Improving a minibinder against a ThiS family protein

The target is a ThiS family protein from Chloroflexota.

Target sequence: MSVKVNVHYFLPHLTRDQDIVEVYGNTVDECLEQFISEYPKAREWLFREDGNLSNLVDVRVNLESSEPEGLAKPVKDGDEILLVMMISGG

Starting binder sequence: STQELLDELKRAVKEGKITPKVKKDMRRLYAEVKEMSKRPLTPSQRRFVNYTLGLSIIALDMVDASTDKKRIHSLSEQAIRLLEMILDMLN

Co-folded model of the target and the binder:
Amino acid sequence: MSVKVNVHYFLPHLTRDQDIVEVYGNTVDECLEQFISEYPKAREWLFREDGNLSNLVDVRVNLESSEPEGLAKPVKDGDEILLVMMISGG
Amino acid sequence: STQELLDELKRAVKEGKITPKVKKDMRRLYAEVKEMSKRPLTPSQRRFVNYTLGLSIIALDMVDASTDKKRIHSLSEQAIRLLEMILDMLN
Repeated sequence: MSVKVNVHYFLPHLTRDQDIVEVYGNTVDECLEQFISEYPKAREWLFREDGNLSNLVDVRVNLESSEPEGLAKPVKDGDEILLVMMISGG
Repeated sequence: STQELLDELKRAVKEGKITPKVKKDMRRLYAEVKEMSKRPLTPSQRRFVNYTLGLSIIALDMVDASTDKKRIHSLSEQAIRLLEMILDMLN
């Protein structure tokens, strides 16, 4: 069983227009790192140089906010991580 | 070129110089990227462009509405980055 990374609303050229990438991991961070291992160019857009998630990306697990845990949020087999472009008020 | 305009704007924002000219140039970048995106795209690429252009113009409108320098800087950086993502896809 695996976790789905849904990129329907994220940089489609990086995944050759695939909307769903299946990965393994126990947290959002682990799943995103595995996603980046398959699509290395995605790192530049997902993470800042300091290692924190870009403020332009909202991460949802089964459509629910990943806050307050953020990247540490636990996930399980069959979960879906949705990446959505966003703006923040600063 | 559009890439040169993007590069100039990235430098201006990094230096914290969000002048009226910089604001005008960010809207010019938006217009140029929007025009470049009128070429044939896949359905998922069209969806991304439409969504991301929408976010970028909202950010630019918020820059114009704000008087807070830190907020102006953050939103300008975000708008430019969103437009850069589209250019990356178009290149």

Every structure here is a computational prediction, and every outcome is calculated from the modelled interface rather than measured.

The first design makes S44R and R47K in helix 3 of the starting binder, our initial template. S44 rests against target P12, while R47 hydrogen-bonds to target H8 and forms a salt bridge with D19. Predicted affinity hardly moves, so the template stays. K47 only grazes the target, but R44 takes up contact with H8 and D19, so the changes may cancel.

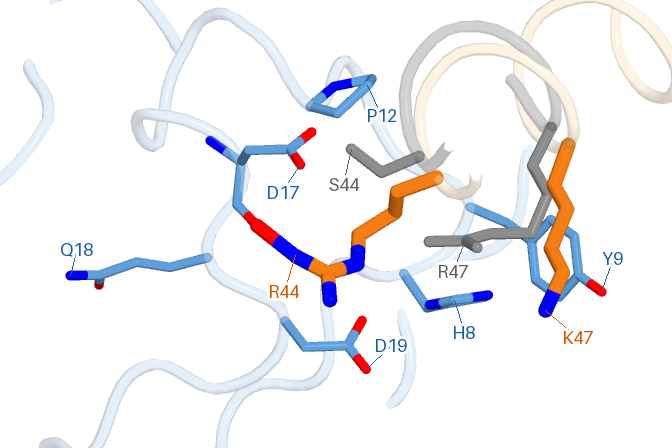
S44R and R47K near target H8, P12 and D19, with old side chains gray, new ones orange and target residues blue. Here and below, any dashes link polar atoms that lie close in one sampled model; the text counts only contacts that most of the models share.

Next come Q45Y in helix 3 and M89V in helix 4. Q45 only brushes target P12, H13 and D17, and M89 lies against H13. Predicted affinity rises sharply, and this design becomes the template. Y45 settles against P12 and H13, while V89 keeps the H13 contact. An aromatic ring suits the faces of proline and histidine, a likely source of the gain, though valine may contribute.

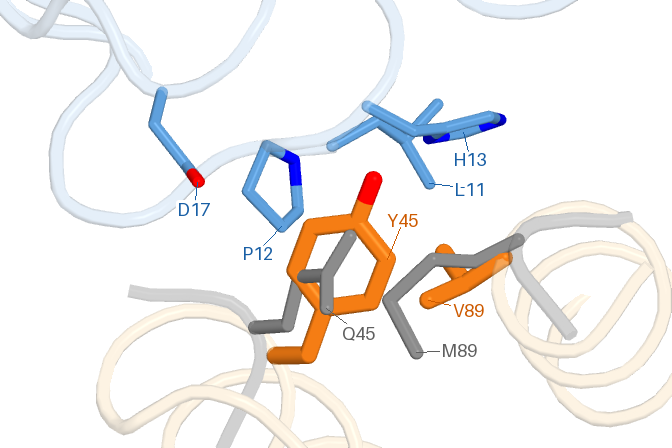
Q45Y and M89V beside target P12 and H13.

S44M and Y45E are then combined with Q78D in helix 4. In the template, S44 hydrogen-bonds to target D17, Y45 covers P12 and H13, and Q78 meets target N55 and L56 and bonds to the S88 backbone. This design is far inferior by the score. It cannot be placed reliably on the target, so no contacts are available to explain why.

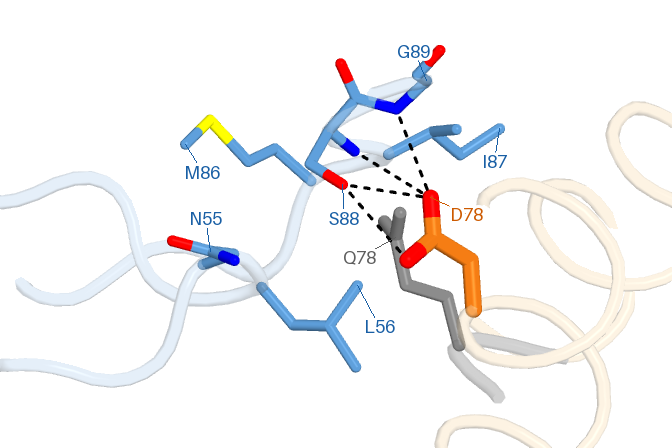
Q78D with target N55, L56 and S88.

Another design pairs L55F in helix 3 with D88L in helix 4. L55 lies across target M85, M86 and I87, and D88 hydrogen-bonds to target H13 and touches W45. Computed binding goes down steeply. F55 reaches the same three residues, while L88 retains only W45. The lost histidine bond, the bulkier ring or both may be responsible.

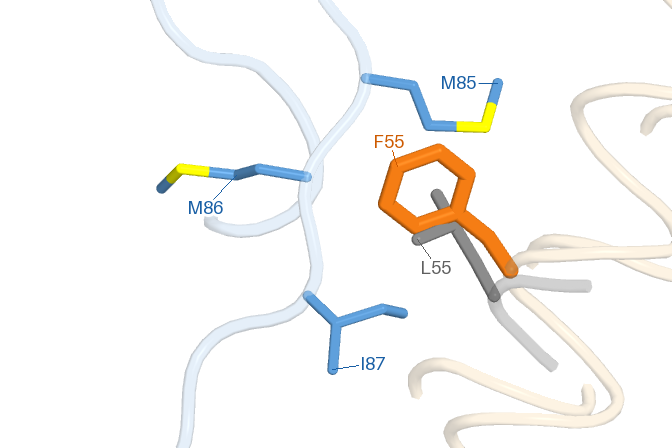
L55F against target M85, M86 and I87.

Y45R and R47N come with R81L in helix 4. Y45 sits on target P12 and H13, and R47 bonds to the H8 backbone. R81 pairs with target E44 and leans on W45 and L56. Computed binding is essentially unchanged, and the template is kept. N47 skims H8 and L81 holds only L56, but R45 gains a salt bridge to target D17 that may offset those losses.

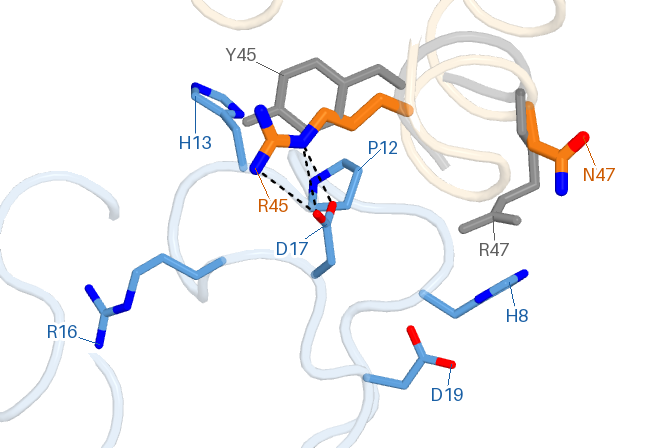
Y45R and R47N near target H8, H13 and D17.

Now consider F48Y in helix 3 and L82I in helix 4. F48 nestles among target F10, L11, P12 and M85, and L82 touches target L56. The result is a poorer predicted binder. I82 keeps its contact, while Y48 bonds to the F10 backbone but leaves L11 and M85. The hydroxyl may pull the ring off its nonpolar seat, though isoleucine could also cost something.

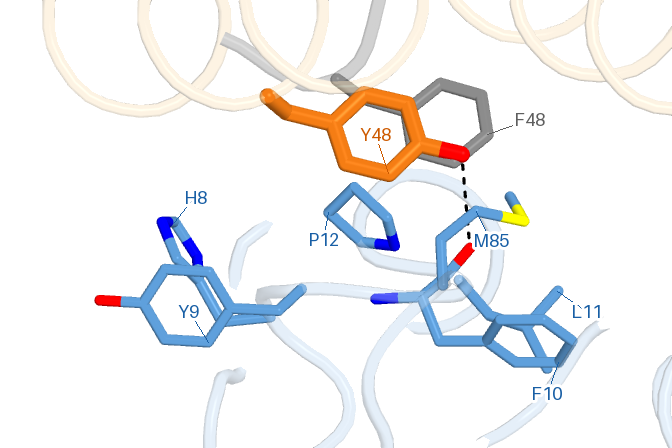
F48Y among target F10, L11, P12 and M85.

The next design has N50D and I58R in helix 3 and L75Y in helix 4. N50 has no lasting target contact, I58 touches target I87, and L75 just reaches I87 and S88. Together they are predicted to stabilize the complex, and all three enter the template. D50 stays clear of the target and R58 only grazes I87, but Y75 lies against target G89. Glycine leaves its backbone open to a flat ring, which may explain the gain.

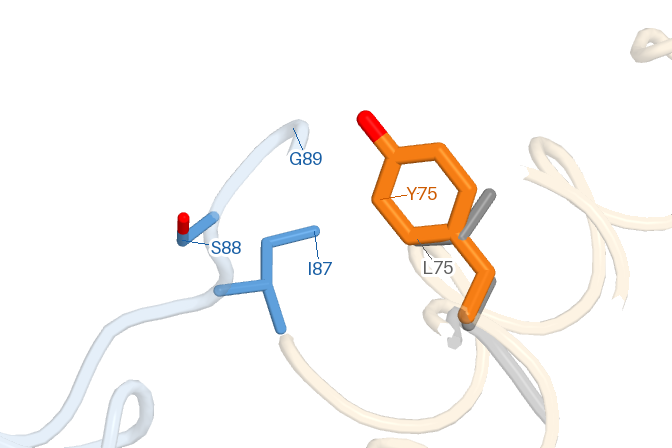
L75Y beside target I87, S88 and G89.

S44R returns alongside R81F and V89M. S44 bonds to target D17, R81 bonds to the backbone of target E44, and V89 touches target H13. Predicted affinity falls. R44 pairs with target D19 and M89 adds P12, while F81 keeps W45 and L56 but cannot bond to E44. Binder R47 also loses its bond to the target H8 backbone, and these losses may outweigh the gains.

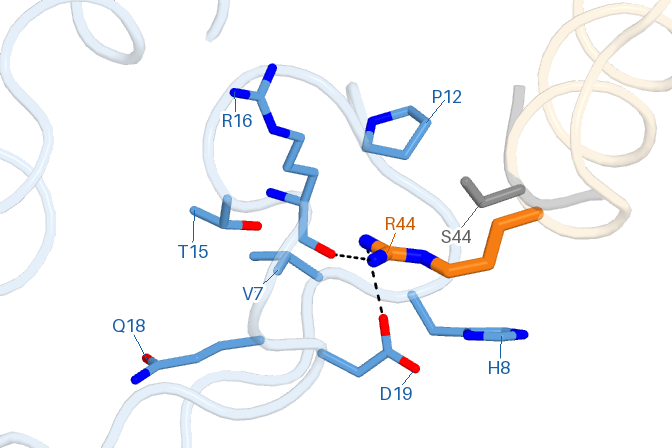
S44R near target P12 and D19.

Two helix 4 substitutions follow, S74N and E77D. S74 lightly touches target N55 and S88, and E77 has no consistent partner on the target. Computed binding goes down. N74 gains a hydrogen bond to the target G89 backbone and D77 remains unengaged, so the contacts do not explain the drop. Aspartate's weaker tendency to form helices is one possibility.

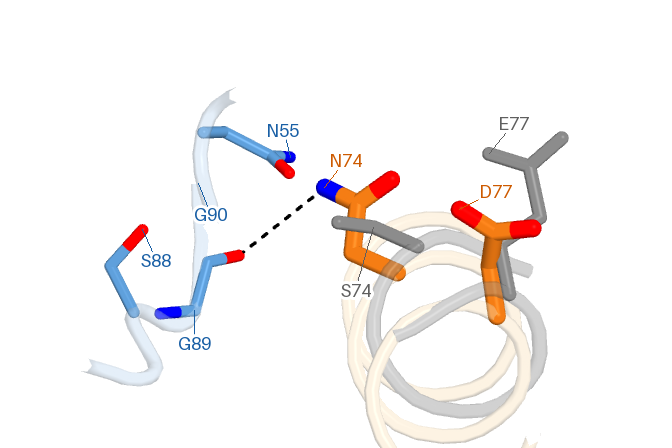
S74N and E77D with target N55, S88 and G89.

Y45T and L55I alter helix 3, where Y45 covers target P12 and H13 and L55 meets target M85 and M86. The pair is predicted to destabilize the complex greatly. I55 keeps both methionines, but T45 leaves H13 and scarcely reaches P12. Threonine is probably too short, and both new side chains branch near the backbone, which helices tend to disfavor.

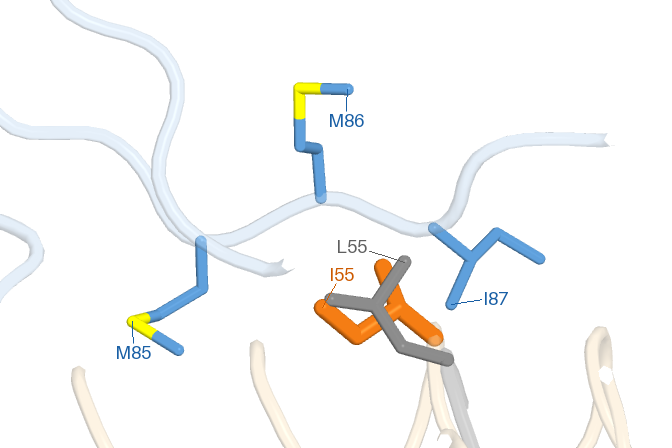
L55I beside target M85, M86 and I87.

In the same helix, Y51F is tried with L55F. Y51 touches target M85 and bonds to its backbone, and L55 contacts target M85 and M86. The design is inferior by the score. F51 shifts to target Y9, and F55 adds target I87 as binder A59 loses it. Both designs containing F55 fare poorly, suggesting that a ring crowds this spot, although neither tests it alone.

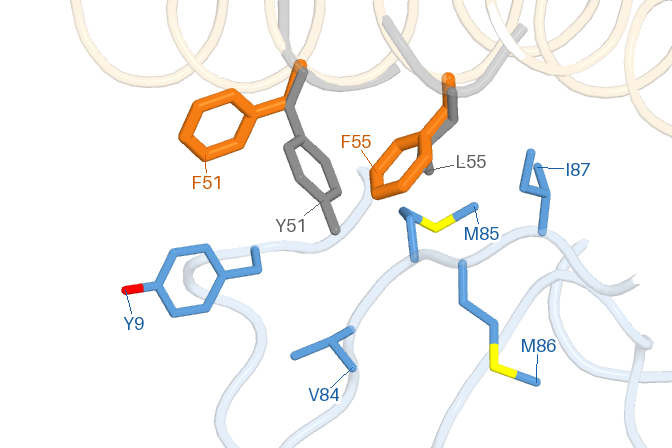
Y51F and L55F with target Y9, M85, M86 and I87.

F48R is joined by E84D and M85L in helix 4. F48 occupies the patch formed by target F10, L11, P12 and M85, and E84 touches target W45 near E44. The binder's M85 contacts target L11, W45 and M85. Predicted affinity falls sharply. R48 turns toward target H8 and D19, D84 nearly loses W45, and L85 keeps only W45. Uncovering so much nonpolar surface is the likely cost.

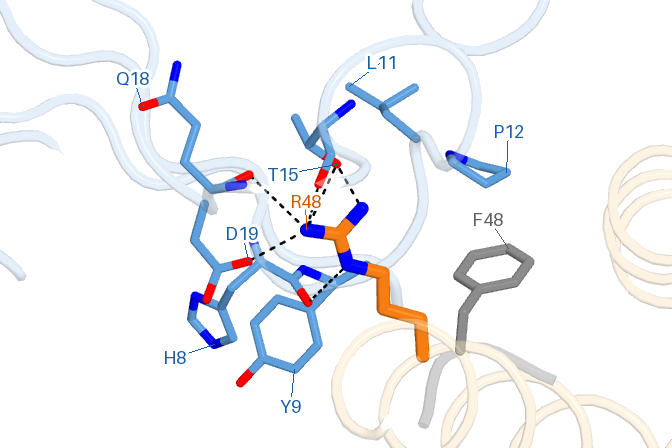
F48R near target H8, L11, P12 and D19.

S44T comes with R71P in helix 4. S44 hydrogen-bonds to target D17, and R71 to the backbone of target G89. This is a poorer predicted binder. Both bonds disappear, with T44 moving against target P12 and P71 finding no steady partner. Proline may also disturb the helix.

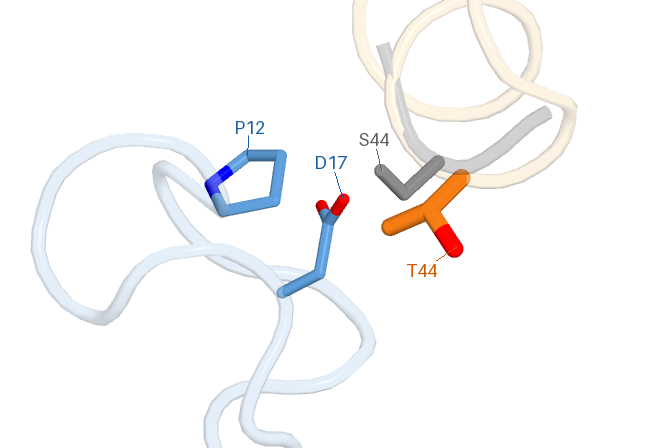
S44T with target P12 and D17.

The following design combines Y51N and S74N. Y51 bonds to the backbone of target M85, while S74 only brushes target N55 and S88. Computed binding goes up, making this the template. N51 nearly lets go of the target, but N74 and Y75 both bond to the target G89 backbone, and L55 regains target I87. Since S74N lost ground when paired with E77D, the accompanying substitution matters. A smaller residue at 51 may let the binder settle toward the target's tail.

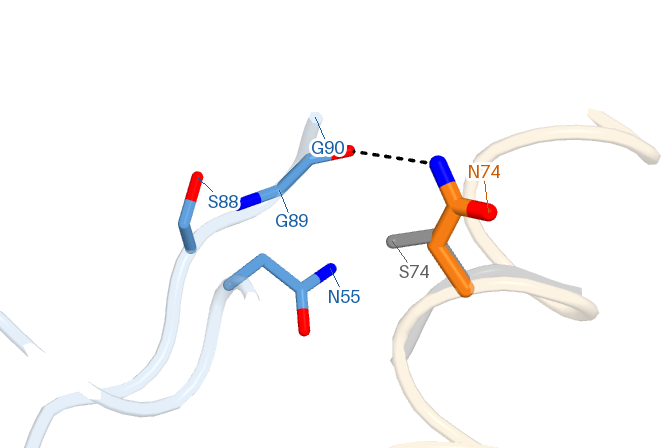
S74N near target N55, S88 and G89.

A59N in helix 3 is paired with R71Q. A59 sits against target I87, and R71 now only grazes target G89. The design is a far poorer predicted binder. Neither new residue holds a target contact, and binder N74 loses its bond to G89. A larger, polar side chain probably fits badly where alanine meets isoleucine, though Q71 may share the blame.

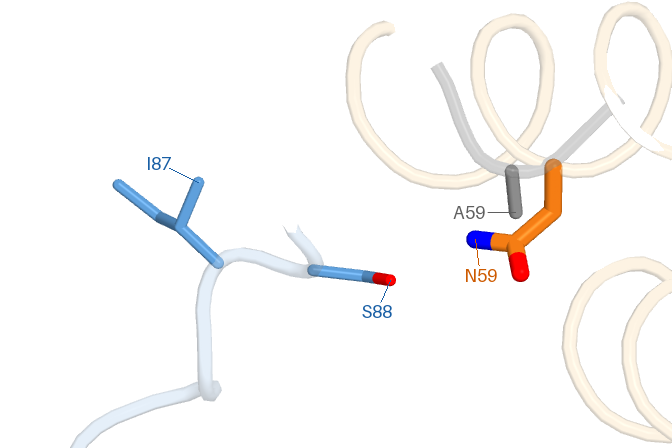
A59N beside target I87 and S88.

Next are R47V and E84L. R47 hydrogen-bonds to target H8 and touches Y9, and E84 lies on target W45, close to the like-charged E44. Predicted affinity falls a long way. V47 loses the target, and although L84 keeps W45, binder R81 loses its salt bridge to E44. Earlier designs gave up the H8 bonding at little cost, but they gained a salt bridge nearby, so the lack of such compensation may matter here.

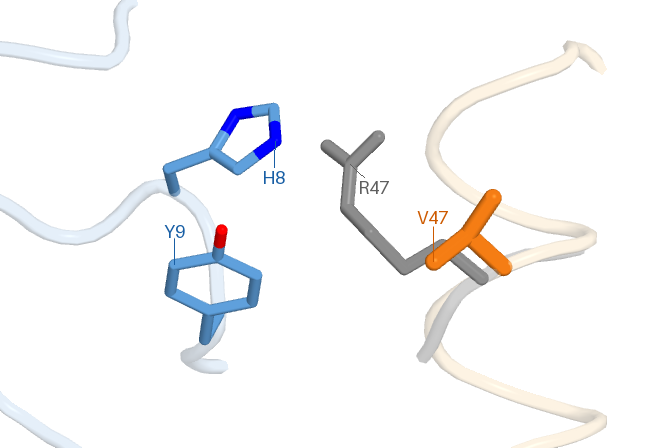
R47V with target H8 and Y9.

F48H is then tried with E84D. F48 rests on target F10, L11, P12 and M85, and E84 on target W45. Computed binding goes down drastically. No dependable bound arrangement emerges, so the cause is uncertain, though a more polar residue at 48 again accompanies a loss.

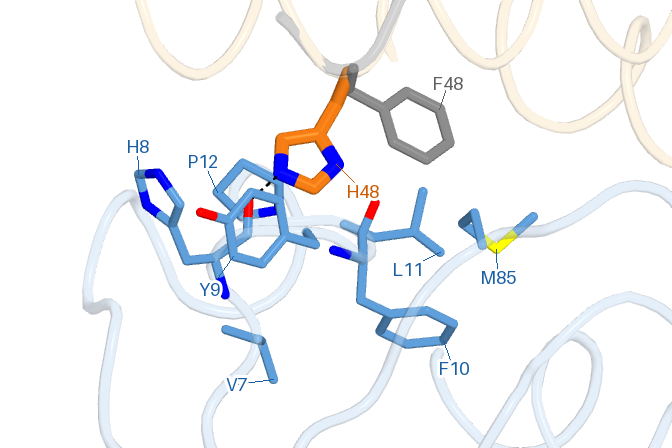
F48H with target F10, L11, P12 and M85.

R81E and L82I change neighbors in helix 4. Both original residues touch target L56, and R81 also meets W45 and forms a hydrogen bond and a salt bridge with target E44. The substitutions are predicted to destabilize the complex severely. Contacts with W45 and L56 survive, but the links to E44 vanish. Leucine at 81 was tolerated in one combination, so placing a negative charge near E44 may add to the penalty, as may I82.

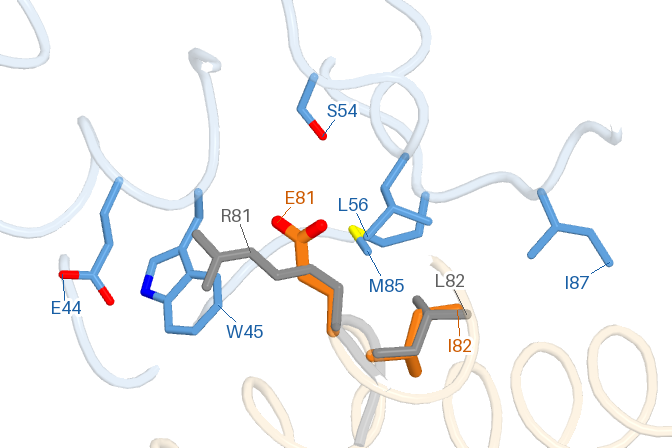
R81E and L82I near target E44, W45 and L56.

The best design overall carries Q45Y, N50D, Y51N, I58R, S74N, L75Y and M89V. It is far superior to the starting binder by the score, and its interface is predicted with confidence.

Final binder sequence: STQELLDELKRAVKEGKITPKVKKDMRRLYAEVKEMSKRPLTPSYRRFVDNTLGLSIRALDMVDASTDKKRIHNYSEQAIRLLEMILDVLN

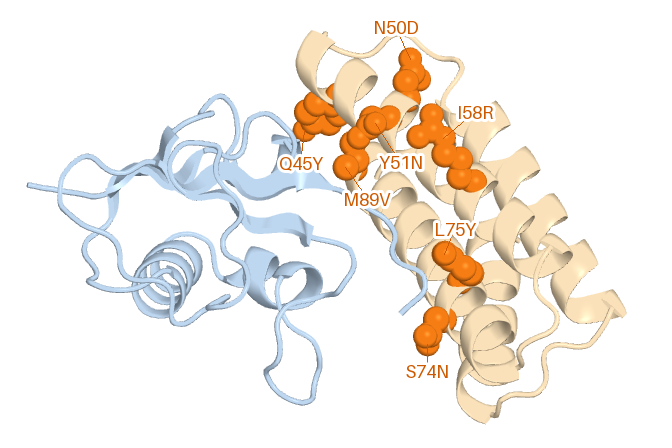
The final complex, with the target pale blue, the binder pale orange and side chains that differ from the start as orange spheres.

The predictions favor a nonpolar center built from helices 3 and 4, although substitutions were always made in groups, so each preference is an inference. Binder F48 covers target F10, L11, P12 and M85, with the binder's M85 alongside. Leucine at 55 and a small alanine at 59 fit target M85 to I87, and binder L82 meets target L56. Position 45 does best with a side chain large enough to reach target H13, such as tyrosine.

Around that center, the predictions favor polar partners for the target: R47 for H8, D88 for H13, R81 for E44, and N74, Y75 and Q78 for the backbone of S88 and G89. Position 51 does not need a ring. They disfavor polar replacements at 48 or 59, aromatic or beta-branched residues at 55, threonine at 45 and a negative charge at 81. Binder E84 is also worth keeping despite its like-charged neighbor, since every design that replaces it has much lower predicted affinity.